Interviewer: The target is a WGR domain-containing protein from Nostocales: MEIYLVFVDAAQNSNKFWSAKVEQENLTVEWGRVGYKSQQKVHACGNYQKAVSKFNNLVAEKKMKGYRESQA

The starting binder is a nanobody, numbered sequentially rather than by an antibody scheme: QVQLQESGGGLVQAGGSLRLSCAASGRISSIAIMGWYRQAPGKERELVATISSSGSPKYADSVRGRFTIARDNAKNTVYLQMNSLNPEDTAVYYCNAMRRDYDDGGDDDYWGQGTQVTVSS

This is the structural model for those sequences.
Amino acid sequence: MEIYLVFVDAAQNSNKFWSAKVEQENLTVEWGRVGYKSQQKVHACGNYQKAVSKFNNLVAEKKMKGYRESQA
Amino acid sequence: QVQLQESGGGLVQAGGSLRLSCAASGRISSIAIMGWYRQAPGKERELVATISSSGSPKYADSVRGRFTIARDNAKNTVYLQMNSLNPEDTAVYYCNAMRRDYDDGGDDDYWGQGTQVTVSS
Repeated sequence: MEIYLVFVDAAQNSNKFWSAKVEQENLTVEWGRVGYKSQQKVHACGNYQKAVSKFNNLVAEKKMKGYRESQA
Repeated sequence: QVQLQESGGGLVQAGGSLRLSCAASGRISSIAIMGWYRQAPGKERELVATISSSGSPKYADSVRGRFTIARDNAKNTVYLQMNSLNPEDTAVYYCNAMRRDYDDGGDDDYWGQGTQVTVSS
């Protein structure tokens, strides 16, 4: 279960990404400016259902903040 | 730097209404999106509404149809009109502003100090 989101603001030359992947009970989040070195955080969510729930909540939050899905 | 100042919280009966305000000052041009989060006791903070610099709003499912976000660009102020309130809306409400510019954290936003909303049955 994974997703890749982008935020683009041409007026400010902003091009940043946010991605997430669920593997077992872990949610891995990666972010940064497109084309530059990224940063990463792993959330140990306790079980698969909690990891999926956090994934869905964070994705909804990013979409409300203007991030959109990208096929890469 | 951007400073965010919330106001308008308080105690209200179920079915009632409140209007929250968030005044922004400082480097306003660095703000991409403004919005409201809330955090109820024992729960994670959740995003409830956002508004773009062009005035385009978005809402969480839990508040859509009841809450309205608006902005007054002349005052650099964002409002959250909360109607048909129920006890589950009780929380501290935080103003939030997302930065346009990239930083190392990716999620470094500006935050207000929060305003309490309490809805009694």

Where do they meet?

Designer: The target site spans helical residues, including E61, M64 and K65, strand residues such as F7, D9, K16 and W31 to R33, and loop residues Q12, N13 and Y67. The binder's framework and CDR2 face the helical part, while CDR3 reaches across the strands. Every structure and binding change here is computed, with nothing measured in the lab.

Interviewer: Would D101R, in the binder's CDR3, tighten or loosen the grip?

Designer: Tighten it, by prediction. The aspartate only grazes the target's K16, whereas the arginine rests against its N15. Longer reach or losing the acid may help. This mutant becomes the working design.

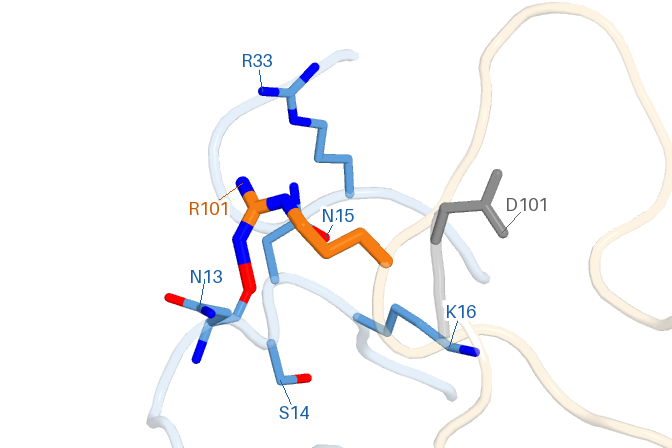
D101R near target N13, S14, N15, K16 and R33, with the old side chain gray, the new one orange and target residues blue. Only one of the repeated predictions is pictured each time, with dashes for its possible hydrogen bonds; some don't hold up in repeat predictions, and the text doesn't count them.

Interviewer: Up, down or flat: how does A32G in CDR1 affect binding?

Designer: Sharply down, as modelled. Alanine's methyl sits against the target's F7, and glycine keeps no steady contact. Binder L47 also loses target K65. Removing the methyl probably leaves a gap and loosens the loop, so alanine stays.

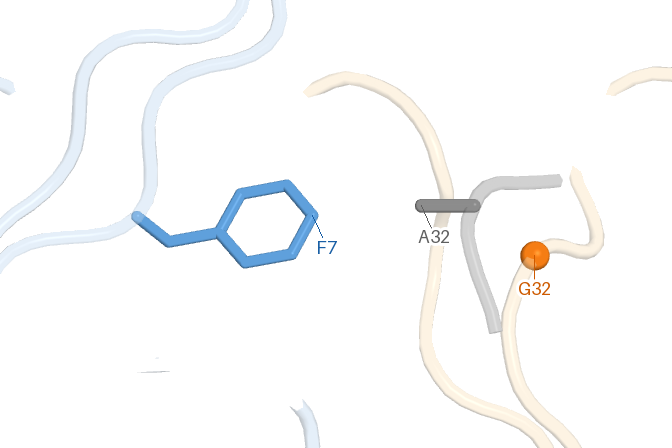
A32G beside target F7.

Interviewer: Would R101Q bind any differently from the working design?

Designer: No, essentially the same in prediction. Glutamine trades the target's N15 for contact with S14 and a hydrogen bond to Q12's backbone. Positive charge therefore seems unnecessary here, though the working design keeps arginine.

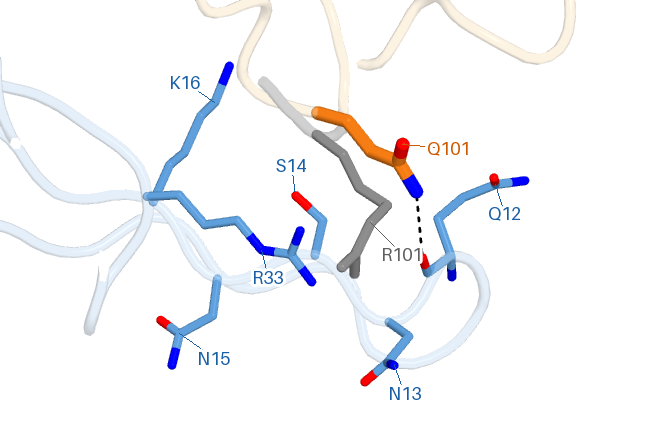
R101Q near target Q12 to K16 and R33.

Interviewer: True or false: I33D in CDR1 would favor binding.

Designer: False; it is predicted to disfavor binding strongly. Isoleucine lies against the target's K65. Aspartate might seem a natural partner for lysine, but the mutant has no reliable placement on the target. Losing a greasy side chain may be the cost, and the substitution is dropped.

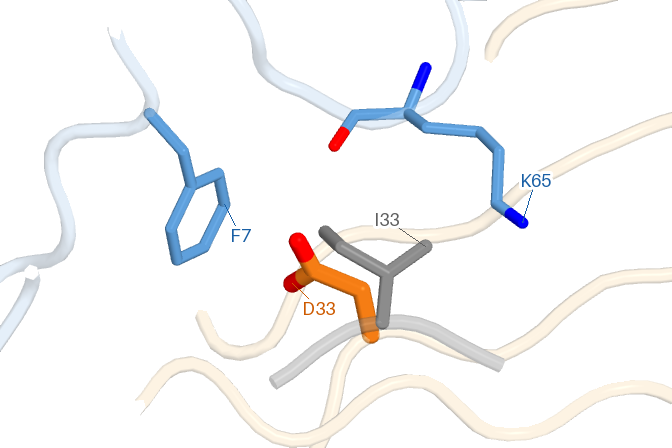
I33D near target F7 and K65, with the mutant laid onto the earlier design's pose.

Interviewer: Does Y59F in CDR2 undermine the working design?

Designer: No, its predicted binding keeps pace. Either ring just brushes the target's M64, so the hydroxyl appears to add little. Tyrosine stays.

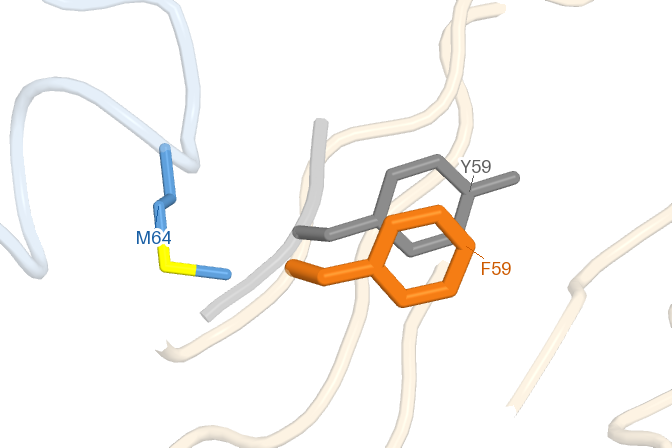
Y59F beside target M64.

Interviewer: Would Y102A in CDR3 tighten or loosen the grip?

Designer: Neither, likely. In the working design, tyrosine lies against the target's K16, W31 and G32, while alanine meets K16 and R33. The large ring seems dispensable, but the substitution is not adopted.

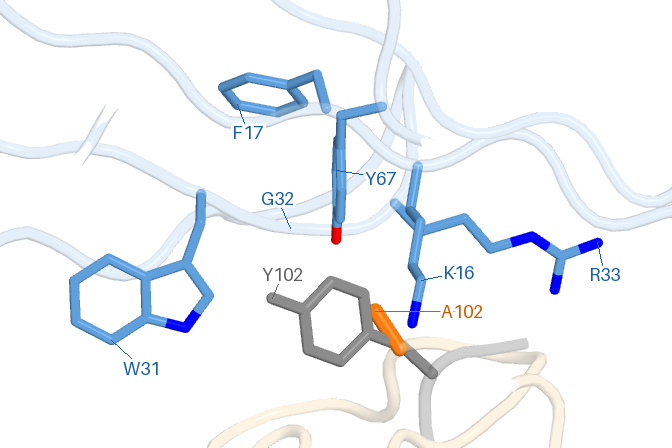
Y102A near target K16, W31, G32 and R33.

Interviewer: Up, down or flat for I33W?

Designer: Far down, in the prediction. Isoleucine's contact with target K65 gives way to a complex that cannot be placed with confidence. With both aspartate and tryptophan faring badly, I infer that this position needs a nonpolar side chain of moderate size. Isoleucine remains.

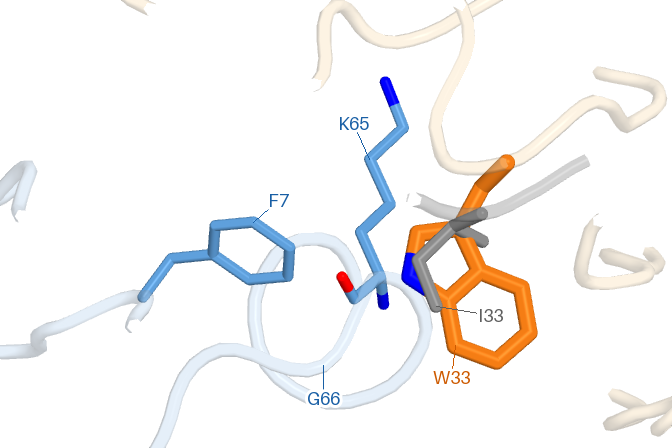
I33W near target F7, K65 and G66.

Interviewer: Would Y102E bind any differently?

Designer: Yes, it is expected to bind more weakly. Glutamate still touches the target's K16 and G32, but loses W31 and forms no salt bridge. Alanine loses W31 harmlessly, so the likelier cost is a charge partly shielded from water without a partner. Tyrosine is kept.

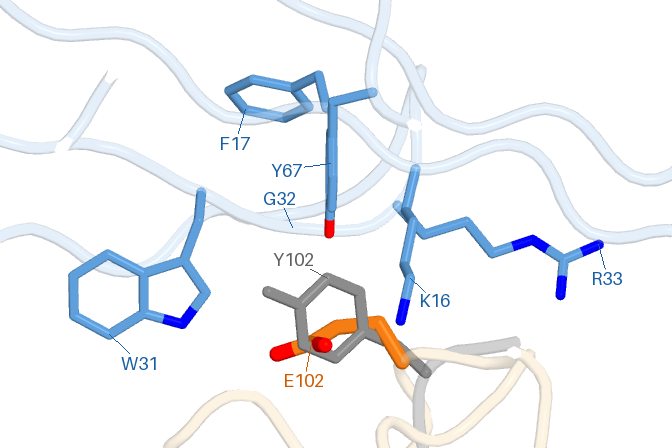
Y102E near target K16, W31, G32 and R33.

Interviewer: True or false: Y59R with Y102K would favor binding.

Designer: False; the pair is predicted to disfavor it. R59 skims the target's M64, as tyrosine does. K102 retains target K16 but loses W31 and G32, while binder R101 picks up target Q12. Charge at 102 may again be unwelcome, though the two substitutions cannot be separated. Neither is kept.

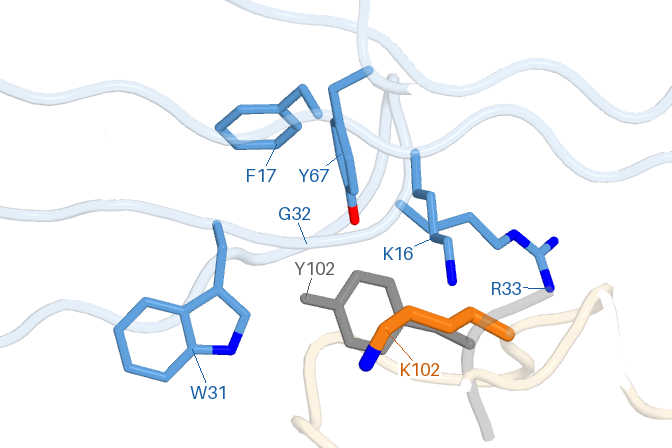
Y102K near target K16, W31, G32 and R33.

Interviewer: Does Y102L undermine the working design?

Designer: No, it stays level in prediction. Leucine holds the target's K16 and G32 without W31, and binder R101 gains a hydrogen bond to target Q12's backbone. Leucine touches the same residues as glutamate, which supports charge as glutamate's problem. The working design is unchanged.

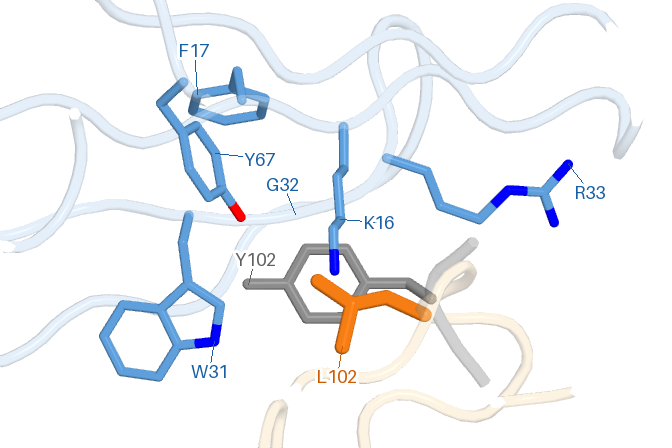
Y102L near target K16, W31, G32 and R33.

Interviewer: Would K58A in CDR2 tighten or loosen the grip?

Designer: Neither, as computed. Alanine still meets the target's M64, suggesting that lysine's length and charge contribute little. Binder R100 gains close packing with target D9, to no evident benefit. Lysine stays.

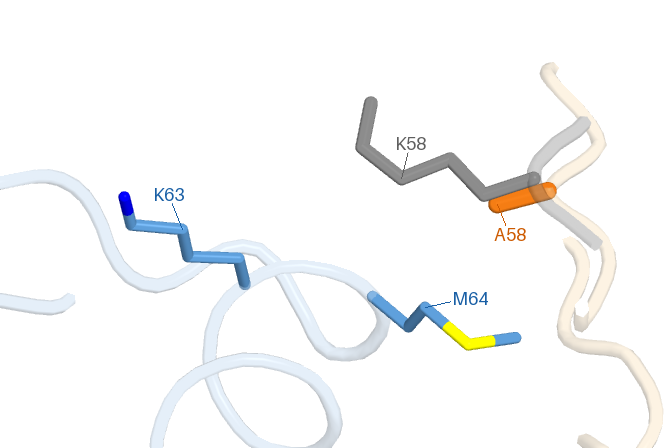
K58A near target K63 and M64.

Interviewer: Up, down or flat for R100Y in CDR3?

Designer: Up, by a large predicted margin. Arginine forms a salt bridge with the target's D9. Tyrosine gives that up, but nestles against F7, D9, Q12 and S14, with a backbone hydrogen bond to S14. Binder R101 also bonds to target Q12's backbone. A broad ring covering this patch is probably worth more than a charge pair competing with water. This is the new working design.

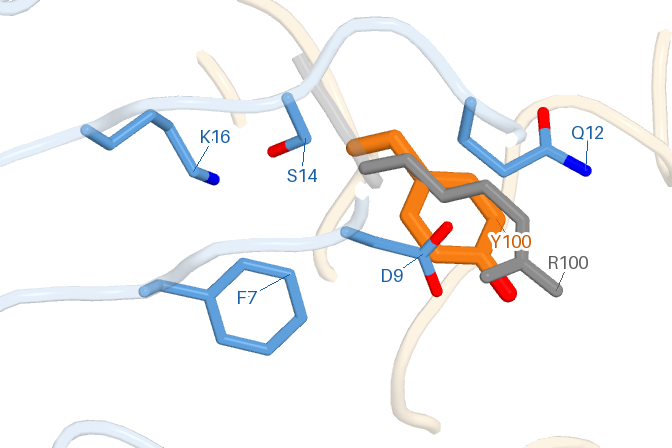
R100Y near target F7, D9, Q12, S14 and K16.

Interviewer: Would M98D with R101S, both in CDR3, bind any differently?

Designer: Yes, much more weakly, by prediction. Methionine fits against the target's F7, K65 and Y67. Aspartate abandons them for a salt bridge with target K16, which binder D108 loses. Serine gives up arginine's contacts with target Q12 and N13, hardly reaching S14. I suspect the lost methionine packing, but either substitution could contribute, and both are dropped.

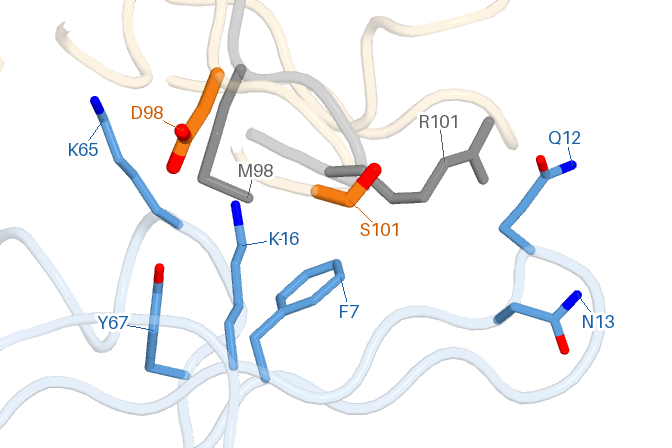
M98D and R101S near target F7, Q12, N13, K16, K65 and Y67.

Interviewer: True or false: P57T in CDR2 with Y102I would favor binding.

Designer: True, as modelled. Neither proline nor threonine at 57 has a lasting target contact. Isoleucine keeps the target's K16 and G32 and exchanges W31 for R33. Binder M98 gains target K16, and binder D104's backbone bonds to target Q39. Meanwhile, binder R101 loses its bond to target Q12 and approaches the similarly charged R33. Isoleucine may seat the loop better, or threonine may act indirectly; neither is tested alone. Both enter the working design.

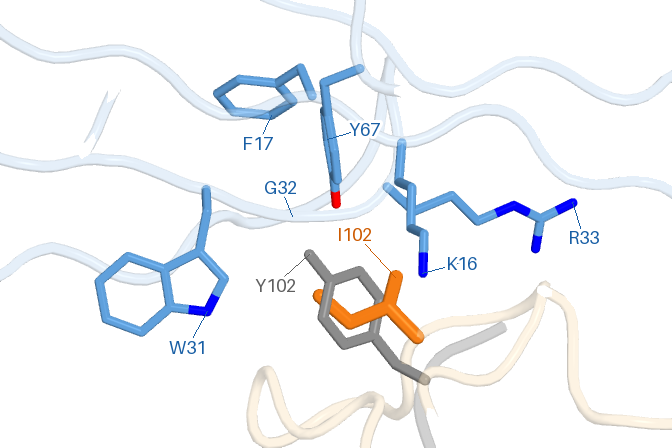
Y102I near target K16, W31, G32 and R33.

Interviewer: Does T50V in CDR2 with G105L in CDR3 undermine that design?

Designer: No, predicted binding holds about steady. Valine loses threonine's packing and hydrogen bond at the target's M64, only brushing M64 and K65. Leucine, like glycine, scarcely meets target Q39. Binder K58 gains a bond to target K63's backbone and binder R101 moves away from target R33, but binder D109 loses its salt bridge to target K65. These shifts may cancel, and the pair is not kept.

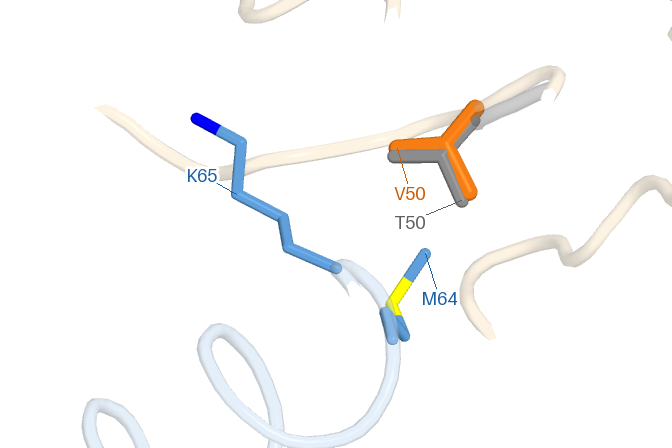
T50V near target M64 and K65.

Interviewer: Would Y59H tighten or loosen the grip?

Designer: Neither, likely. Histidine grazes the target's M64 just as tyrosine does. Binder R101 again sits clear of target R33, with no predicted gain. Tyrosine stays.

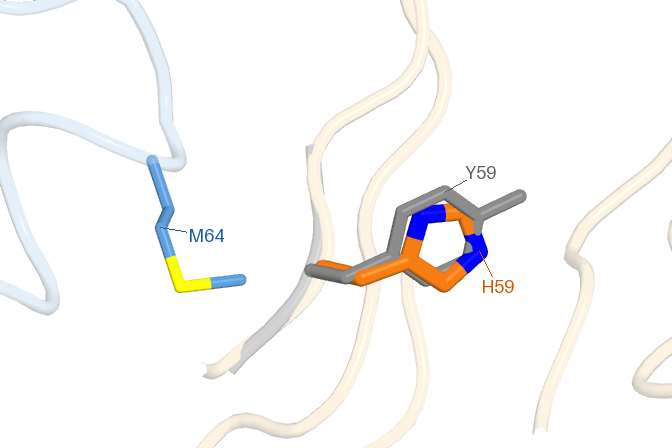
Y59H beside target M64.

Interviewer: Which design comes out best overall?

Designer: The one carrying P57T, R100Y, D101R and Y102I. Its interface is confidently modelled, and its predicted binding is far better than the starting binder's.

Its sequence is: QVQLQESGGGLVQAGGSLRLSCAASGRISSIAIMGWYRQAPGKERELVATISSSGSTKYADSVRGRFTIARDNAKNTVYLQMNSLNPEDTAVYYCNAMRYRIDDGGDDDYWGQGTQVTVSS

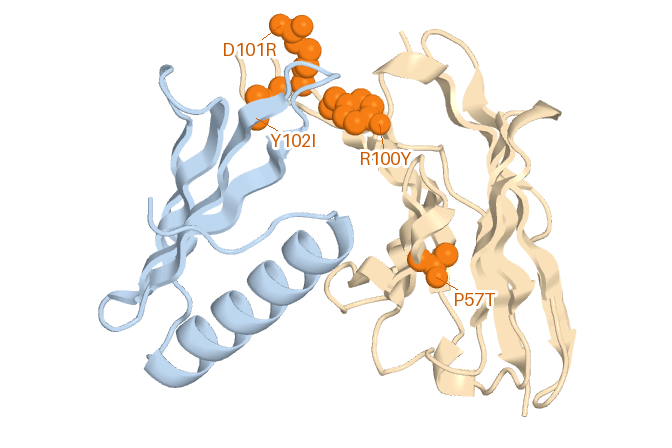
The final complex, with the target pale blue, the binder pale orange and side chains that differ from the start as orange spheres.

Interviewer: What does this target want from a binder?

Designer: The predictions favor close, largely nonpolar packing around the target's F7 and K65. On the binder, that means alanine at 32, isoleucine at 33, tyrosine at 100 and probably methionine at 98. They prefer a long polar side chain at 101, arginine or glutamine, and an uncharged one at 102, where the best design has isoleucine. Binder Y37, E44, L47 and N96 contact the target's helical part, but their importance is untested. Position 58 tolerates alanine, and 59 accepts other rings.

The predictions argue against glycine at 32, an acid or a bulky ring at 33, and glutamate, perhaps any charge, at 102. Although the site is rich in lysine, none of the mutants that add an acid is predicted to bind better, so fitting the surface looks more useful than matching its charge.